# Reworking an antibody against a Panagrolaimus BTB domain protein

The starting design is an antibody Fv that sits across several helices and the neighboring loops of its target, a BTB domain-containing protein from Panagrolaimus. The heavy chain covers target Asp17, His49 and Lys53 and reaches toward an acidic patch running from Asp115 to Glu117. The light chain meets target Thr19, Glu41 and the helix carrying Met78 and Asn81.

Target sequence: MGSGMKEAVENRIYIDDFTFEAVKLVIEYLYERNIRNKINEENAYELLHFADKYDVRGLKHVLQDVLMQKITVPNVCMFANMSITSNAHELRECCICFLLKCVGKSVIADVQALDDEISCEVGRRSLL

Starting design: VH: QVQLQESGPGLVAPSQSLSITCTVSGFSLTDYDVNWVRQPPGKGLEWLGMIYYKGRKYYNSALKSRLSISKDNSKSQVFLKMNSLHTDDTARYYCARDRPRSLAYWGQGTTVTVSS VL: DIVLTQSPASLSASVGETVTITCRASGNVAGPLAWYQQKQGKSPQLLVYYASNLADGVPSRFSGSGSGTQYSLKINSLQPDDFGSYYCQHQYPRATFGGGTKLEIK

Predicted structure:
């Protein structure tokens, strides 16, 4: 991550569309601090959105690595939907695979909220 | 200064289509998502859908067969179309810009009456 | 889609009282829950985003709290300007609003 990106993020610390807490974590990441233990369900969406919007590719990979380890039956639909809106392709694939393992075995409470692209792909693969 | 302004037809007959334009200023549609919300007279807020800054669209599940959202980034306009109107679609229609997943800026809304 | 159930549907209170409005989600909505105030004839105004962050210009007597499926908006020391309707809302990315709570002067 180049120094120009660090300065751009620092100059935007009070931008209207992100919380101070999210921007602070991005700055910590850009100054090469380990933020993995600070990524959770509550901040995941905002951090992925930030990384996609401002093209912070290293952060997007770190976020996906962490979130793929945290997929559960209660959260998989939320994580799958985040992966679509933030172009998080590794997370998307991991969520699809998780959902496929749930077919016929687990009830997914939030399945009605699942993005149509994901539910269609799960349906398609389940017939193979 | 962030502003959104809705423009719609006012009165529309049942079975026809509704078209509303949201004209925005003070920000770029390439940077921010825009949402559509309606409010029937005397009732609560109902989210209709959104267009993501990169163009992906999401719709209220109960209404998605009748809804279409699009935008023209160069004209700073977002469009809502709703087909097959019935009187229950009478409402004030708002567009709003989000602070990711919260609606910080709202237009004044435009009233649409669906009546014979 | 997630359903948001607000309680109470209506509430009468006097100036100076403290009130709490609750919002219960049908599933985990972690993070992106918001609260809005709407005065009669006006557009909604954002009060709280991400469950507990006050929007710019919102008085500190408003506070949001909660996580998972249970959320609250608390208004300390009610002022005359606080009467109106209040809505919770989540985004996931599809959004939904709670049914609203009308706060009236006693």
């Amino acid at each position: 991550m180049g120094s120009g990106m660090k300065e751009a993020v620092e100059n935007r610390i009070y931008i209207d569309d992100f919380t101070f807490e999210a921007v602070k974590l991005v700055i910590e990441y850009l100054y090469e601090r380990n933020i993995r233990n600070k990524i959770n369900e509550e901040n995941a969406y905002e951090l992925l959105h930030f990384a996609d919007k401002y093209d912070v590719r290293g952060l997007k990979h770190v976020l996906q690595d962490v979130l793929m380890q945290k997929i559960t039956v209660p959260n998989v639909c939320m994580f799958a939907n985040m992966s679509i809106t933030s172009n998080a392709h590794e997370l998307r694939e991991c969520c699809i695979c998780f959902l496929l393992k749930c077919v016929g075995k687990s009830v997914i409470a939030d399945v009605q909220a699942l993005d149509d692209e994901i539910s269609c792909e799960v349906g398609r693969r389940s017939l193979l | 200064q962030v502003q959104l302004q809705e423009s719609g037809p006012g009165l529309v007959a049942p079975s026809q289509s509704l078209s509303i334009t949201c004209t925005v200023s003070g920000f770029s549609l390439t940077d921010y998502d825009v949402n559509w919300v309606r409010q029937p007279p005397g009732k609560g807020l109902e989210w209709l859908g959104m267009i993501y800054y990169k163009g992906r669209k999401y719709y209220n599940s109960a209404l998605k067969s009748r809804l279409s959202i699009s935008k023209d980034n160069s004209k700073s306009q977002v469009f809502l179309k709703m087909n097959s109107l019935h009187t229950d679609d009478t409402a004030r229609y708002y567009c709003a810009r989000d602070r990711p997943r919260s609606l910080a800026y709202w237009g004044q809304g435009t009233t649409v009456t669906v009546s014979s | 889609d997630i359903v948001l159930t607000q309680s109470p549907a209506s509430l009468s209170a006097s100036v100076g009282e403290t009130v709490t409005i609750t919002c219960r989600a049908s599933g985990n909505v972690a993070g992106p829950l918001a609260w809005y105030q709407q005065k009669q004839g006006k557009s909604p105004q954002l009060l709280v985003y991400y469950a507990s962050n006050l929007a710019d210009g919102v008085p500190s007597r408003f506070s949001g709290s909660g996580s998972g499926t249970q959320y609250s908006l608390k208004i300390n020391s009610l002022q005359p300007d606080d009467f109106g309707s209040y809505y919770c809302q989540h985004q996931y990315p599809r959004a939904t609003f709670g049914g609203g709570t009308k706060l009236e002067i006693k």

Residues are numbered sequentially along each chain, without an antibody numbering scheme. All structures and binding effects here come from computer models, with nothing measured. Each candidate is built on, and compared with, the best design so far, called the template.

## Heavy-chain Y52V with light-chain N28L/Y92N

Heavy-chain Tyr52, in CDR-H2, hydrogen-bonds to target His49 and the Thr85 backbone. Light-chain Asn28, in CDR-L1, bonds to target Glu41, while Tyr92, in CDR-L3, touches target Met78, Asn81, Asp110 and Ala113.

Together, the swaps are predicted to be strongly beneficial, and this candidate becomes the template. Val52 makes no lasting contact, Leu28 rests on target Pro74 and Asn75, and Asn92 keeps the hydrogen bonds to Met78 and Asn81. Light-chain Ile2 and Ala30 also settle onto target Ala113 and Met78. Shedding bulky rings may let the Fv seat better, but this candidate cannot apportion the credit.

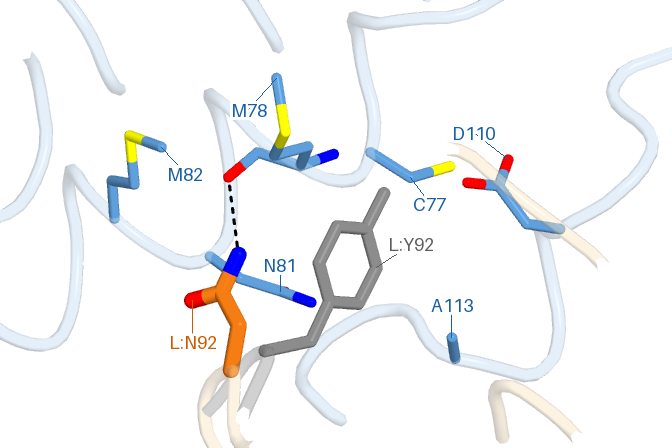
Light-chain Y92N near target Met78, Asn81 and Asp110, with the old side chain in gray, the new one in orange and target residues in blue. The close-ups each come from a single predicted structure, whose polar contacts are dashed; the text counts only contacts that most of the models share.

## Heavy-chain R101M

Arg101, in CDR-H3, lies against target Tyr45 and hydrogen-bonds to it. Methionine here is predicted to be deleterious, so the template stands. Met101 keeps the packing without the bond, though the contacts alone do not establish why it fares worse.

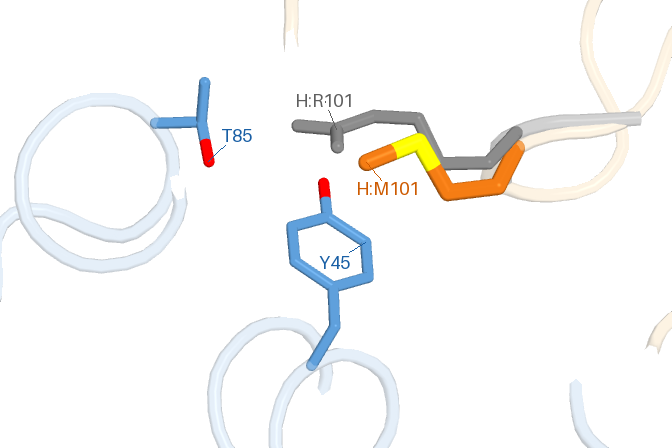
Heavy-chain R101M beside target Tyr45 and Thr85.

## Light-chain V29I

Val29, in CDR-L1, only grazes target Met78. Lengthening it to isoleucine is predicted to be neutral and is not carried forward. Ile29 is just as peripheral, so its extra carbon probably finds little to bury.

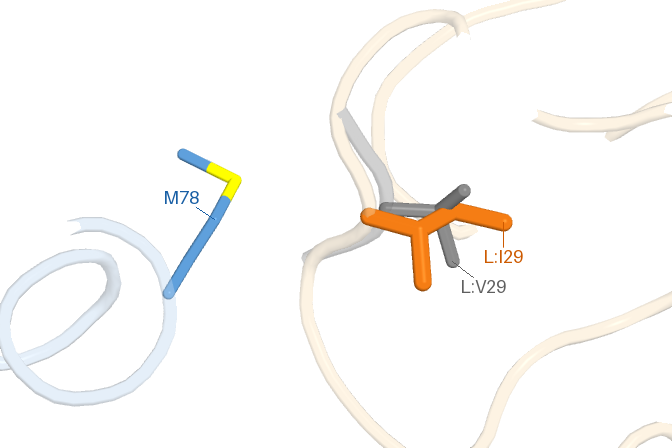
Light-chain V29I near target Met78.

## Heavy-chain R56T/R99N with light-chain R94W

Heavy-chain Arg56, in CDR-H2, leans on target Ile84 and forms a salt bridge with Glu117. Arg99, in CDR-H3, lies along target Asp16 and Asp17. Light-chain Arg94, in CDR-L3, bonds to the target backbone from Gln112 to Leu114.

The combination is predicted to be strongly deleterious and is dropped. Thr56 loses touch with the target, Asn99 bonds to Asp16, and Trp94 trades the backbone bonds for packing on Leu114 and Asp115. Removing so much positive charge opposite an acidic surface could be costly, although no single swap can be blamed.

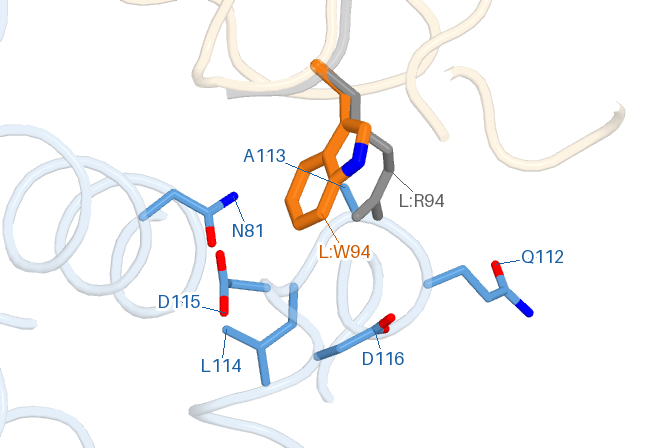
Light-chain R94W beside the target stretch from Gln112 to Asp116.

## Heavy-chain R101S

The arginine that bonds to target Tyr45 now gives way to a small polar residue. The swap is predicted to be neutral, and Arg101 stays. Ser101 touches Tyr45 without bonding to it, while heavy-chain Arg56 gains a salt bridge to target Asp115. Since serine and methionine both lose the bond, that loss alone cannot explain methionine's result. This spot may simply prefer a polar side chain.

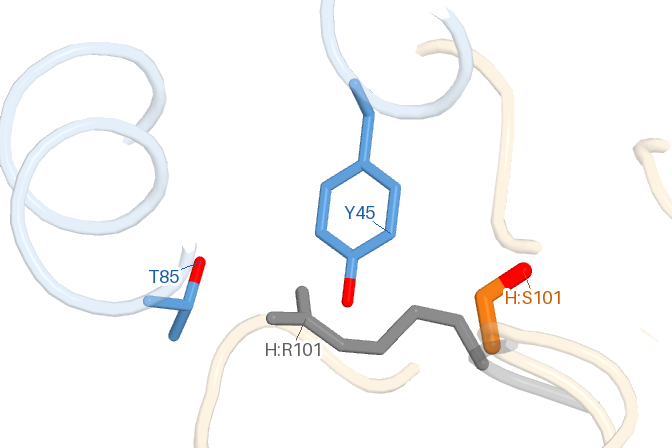
Heavy-chain R101S with target Tyr45 and Thr85.

## Heavy-chain Y32L

In the template, Tyr32 of CDR-H1 presses against target Asp17 and hydrogen-bonds to it. Leucine is predicted to make no real difference and is not adopted. Leu32 merely brushes target Asp17 and Lys53, and heavy-chain Tyr53 loses its bond to target Asp52. These polar contacts may be worth little more than the contacts with water they replace.

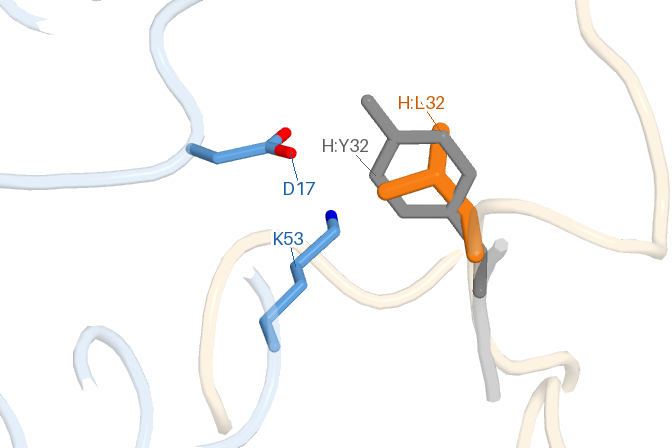
Heavy-chain Y32L near target Asp17 and Lys53.

## Heavy-chain R101P with light-chain L28N/P93Y

Heavy-chain Arg101 contacts target Tyr45, light-chain Leu28 covers target Pro74 and Asn75, and light-chain Pro93, in CDR-L3, rests on target Asn81. Changing all three is predicted to be strongly deleterious, leaving the template in place.

Pro101 still touches Tyr45, Asn28 returns to target Glu41, and Tyr93 stretches to target Asp115. Meanwhile, light-chain Asn92 and Arg94 lose their bonds to target Asn81 and Leu114. Proline restricts the backbone, so adding one and removing another may reshape both loops, but the individual effects are unresolved.

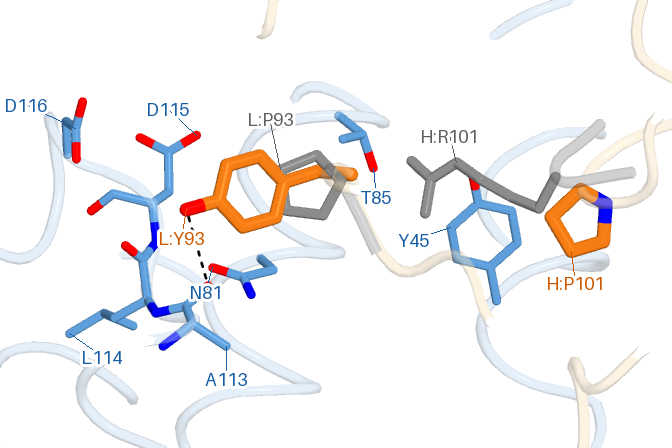
Light-chain P93Y and heavy-chain R101P, with target residues including Tyr45, Asn81 and Asp115.

## Light-chain N92Y

Asn92 hydrogen-bonds to the backbone of target Met78 and, through its own backbone, to Asn81. Restoring the original tyrosine is predicted to be deleterious, so asparagine remains.

The ring packs against target Tyr45, Met78 and Met82, but the bonds to Met78 and Asn81 disappear, as does the one from light-chain Arg94 to target Leu114. With this position isolated, the likely lesson is that a compact polar residue fits this template better than an aromatic one.

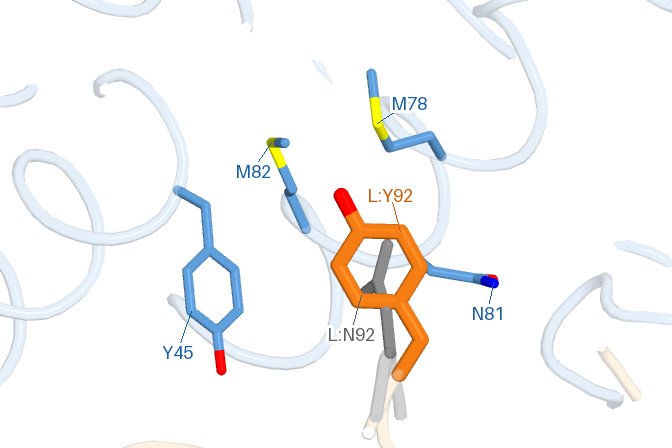
Light-chain N92Y among target Tyr45, Met78, Asn81 and Met82.

## Light-chain P32I

Pro32, in CDR-L1, has no consistent contact with the target. Isoleucine is predicted to be beneficial, making this candidate the new template.

Ile32 reaches target Tyr45, heavy-chain Pro100 joins it there, and the backbone of light-chain Gly31 bonds to target Glu42. Covering the aromatic ring with a branched hydrophobic side chain plausibly drives the gain, perhaps helped by a freer backbone. It comes despite lost contacts, including a salt bridge from heavy-chain Arg97 to target Asp17.

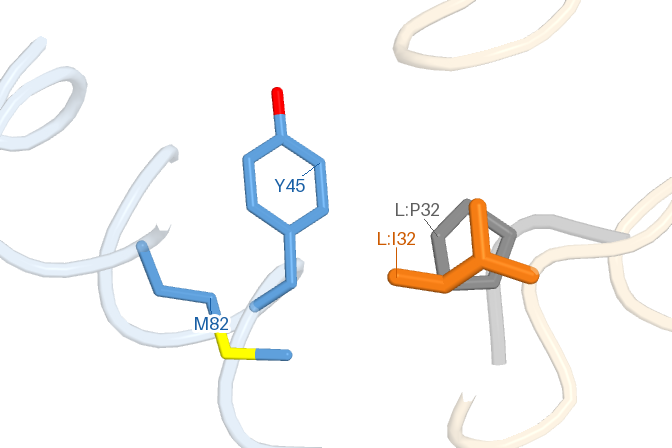
Light-chain P32I next to target Tyr45 and Met82.

## Heavy-chain P100F

Pro100, in CDR-H3, touches target Asp17, Tyr45 and His49. A phenylalanine here is predicted to be beneficial and joins the template. Phe100 lies along target Asp17, Phe18 and Thr19, and heavy-chain Arg56 picks up a salt bridge to target Asp115. The broad ring probably covers this target loop more fully than proline can.

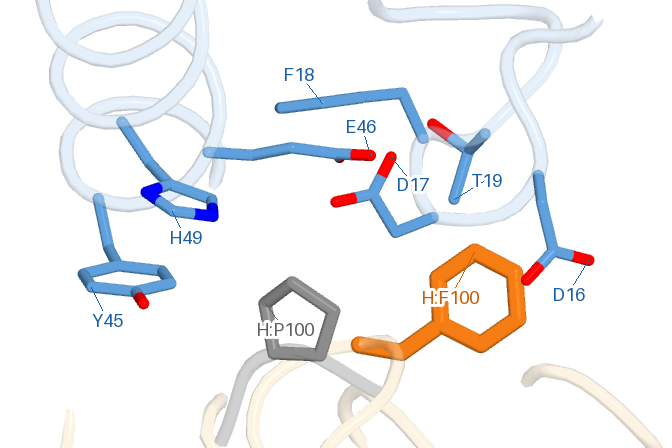
Heavy-chain P100F with target Asp16 to Thr19, Tyr45 and His49.

## Heavy-chain R56E

Arg56 now rests on target Ile84 and pairs with both Asp115 and Glu117. Reversing its charge is predicted to be neutral, and the template keeps arginine. Glu56 has no stable contact with the target. The salt bridges thus appear dispensable, perhaps because they are exposed to water, which also cautions against blaming R56T for the earlier combined loss.

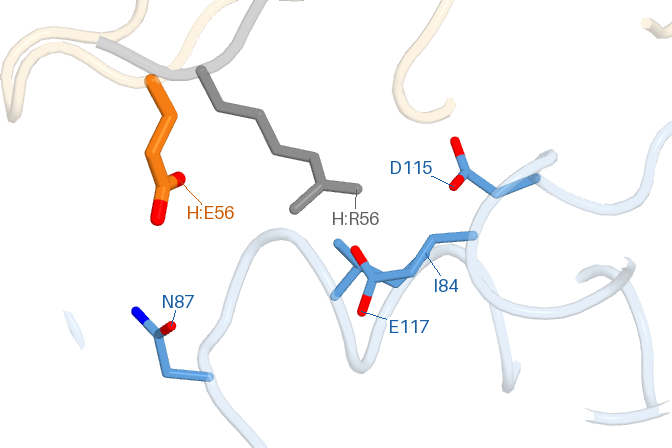
Heavy-chain R56E near target Ile84, Asp115 and Glu117.

## Light-chain L28V

Leu28 sits on target Pro74 and Asn75. Trimming it to valine is predicted to be neutral, so leucine is retained. Val28 still meets Pro74, and light-chain Ala30 gains contact with target Glu41. A smaller hydrophobic group seems sufficient here.

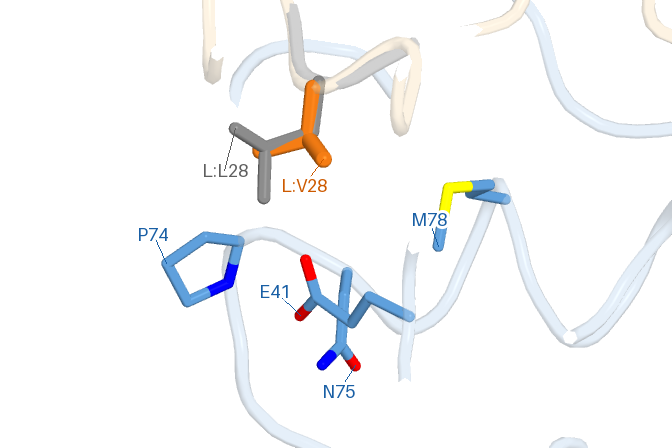
Light-chain L28V beside target Pro74 and Asn75.

## Heavy-chain R56L/F100P with light-chain Y49K

Heavy-chain Arg56 contacts target Ile84 and the acidic patch, and Phe100 spans target Asp17 to Thr19. Light-chain Tyr49, a framework residue, skims target Thr19. This set is predicted to be strongly deleterious and is discarded.

Leu56 and Lys49 make only glancing contact, with target Ile84 and Asp16 respectively, while Pro100 returns to target Tyr45 and His49. New polar contacts elsewhere do not compensate. Undoing P100F probably contributes, given its effect alone, but the other swaps may add to the loss.

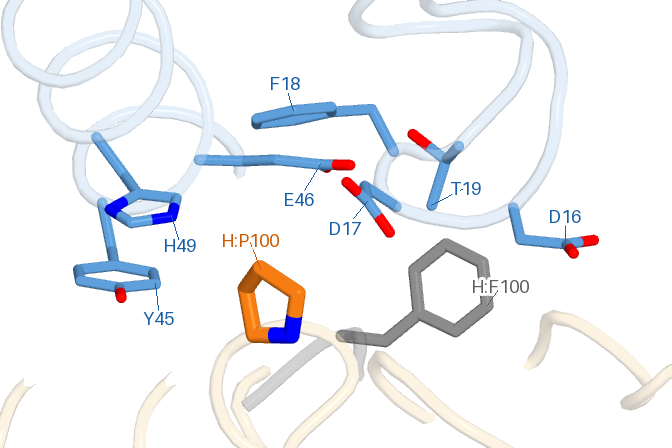
Heavy-chain F100P with target Asp17, Phe18, Thr19, Tyr45 and His49.

## Heavy-chain F100L

Leucine replaces the ring that lies over target Asp17, Phe18 and Thr19. The change is predicted to be deleterious, and Phe100 stays. Leu100 holds on to Asp17 and Phe18 but misses Thr19, and heavy-chain Arg56 loses its bridge to target Asp115. Hydrophobicity alone seems insufficient, with the ring's reach and flat shape likely mattering too.

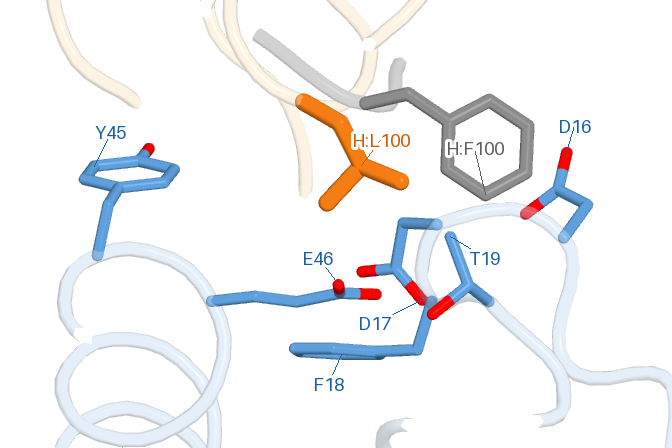
Heavy-chain F100L beside target Asp17, Phe18 and Thr19.

## Light-chain Y50F

Tyr50, in CDR-L2, packs against target Thr19 and Glu46. Removing its hydroxyl is predicted to be neutral, so the template is unchanged. Phe50 keeps those contacts and also touches target Tyr45, suggesting that the hydroxyl adds little.

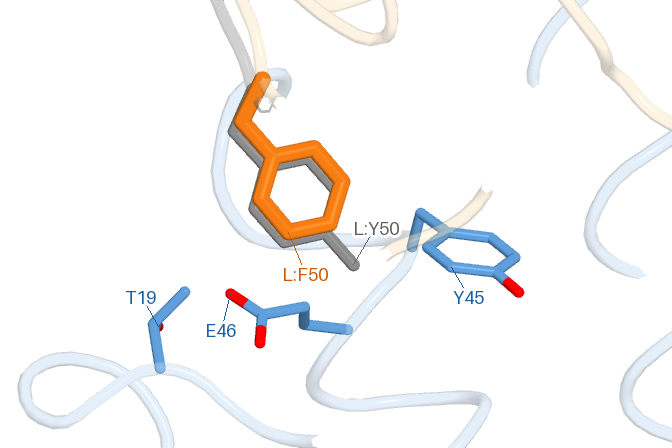
Light-chain Y50F with target Thr19, Tyr45 and Glu46.

## The resulting design

The best design carries heavy-chain Y52V/P100F and light-chain N28L/P32I/Y92N. Together, these swaps are predicted to be strongly beneficial relative to the start, and the interface is modelled with confidence.

Final design: VH: QVQLQESGPGLVAPSQSLSITCTVSGFSLTDYDVNWVRQPPGKGLEWLGMIVYKGRKYYNSALKSRLSISKDNSKSQVFLKMNSLHTDDTARYYCARDRFRSLAYWGQGTTVTVSS VL: DIVLTQSPASLSASVGETVTITCRASGLVAGILAWYQQKQGKSPQLLVYYASNLADGVPSRFSGSGSGTQYSLKINSLQPDDFGSYYCQHQNPRATFGGGTKLEIK

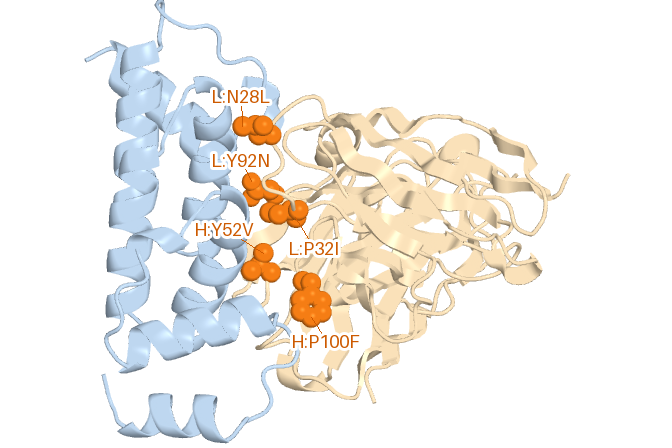
The final complex, with the target in pale blue, the binder in pale orange and the side chains that differ from the start as orange spheres.

## What this target wants from a binder

The predictions favor an aromatic ring at heavy-chain 100 over target Asp17 to Thr19, a branched hydrophobic residue at light-chain 32 against target Tyr45, and a compact asparagine at light-chain 92 bonding to target Met78 and Asn81. Leucine or valine serves at light-chain 28, by target Pro74, and either tyrosine or phenylalanine at light-chain 50. Valine at heavy-chain 52 belongs to the best design but is never tested alone.

Polar contacts are less decisive than they look: heavy-chain 32, 56 and 101 can each give up a hydrogen bond or salt bridges with little predicted cost. The models argue against proline or leucine at heavy-chain 100, methionine at heavy-chain 101, and proline at light-chain 32 or tyrosine at light-chain 92. Stripping several arginines at once, or moving prolines in CDR-H3 and CDR-L3 together, also accompanies large predicted losses, though the responsible swaps remain uncertain.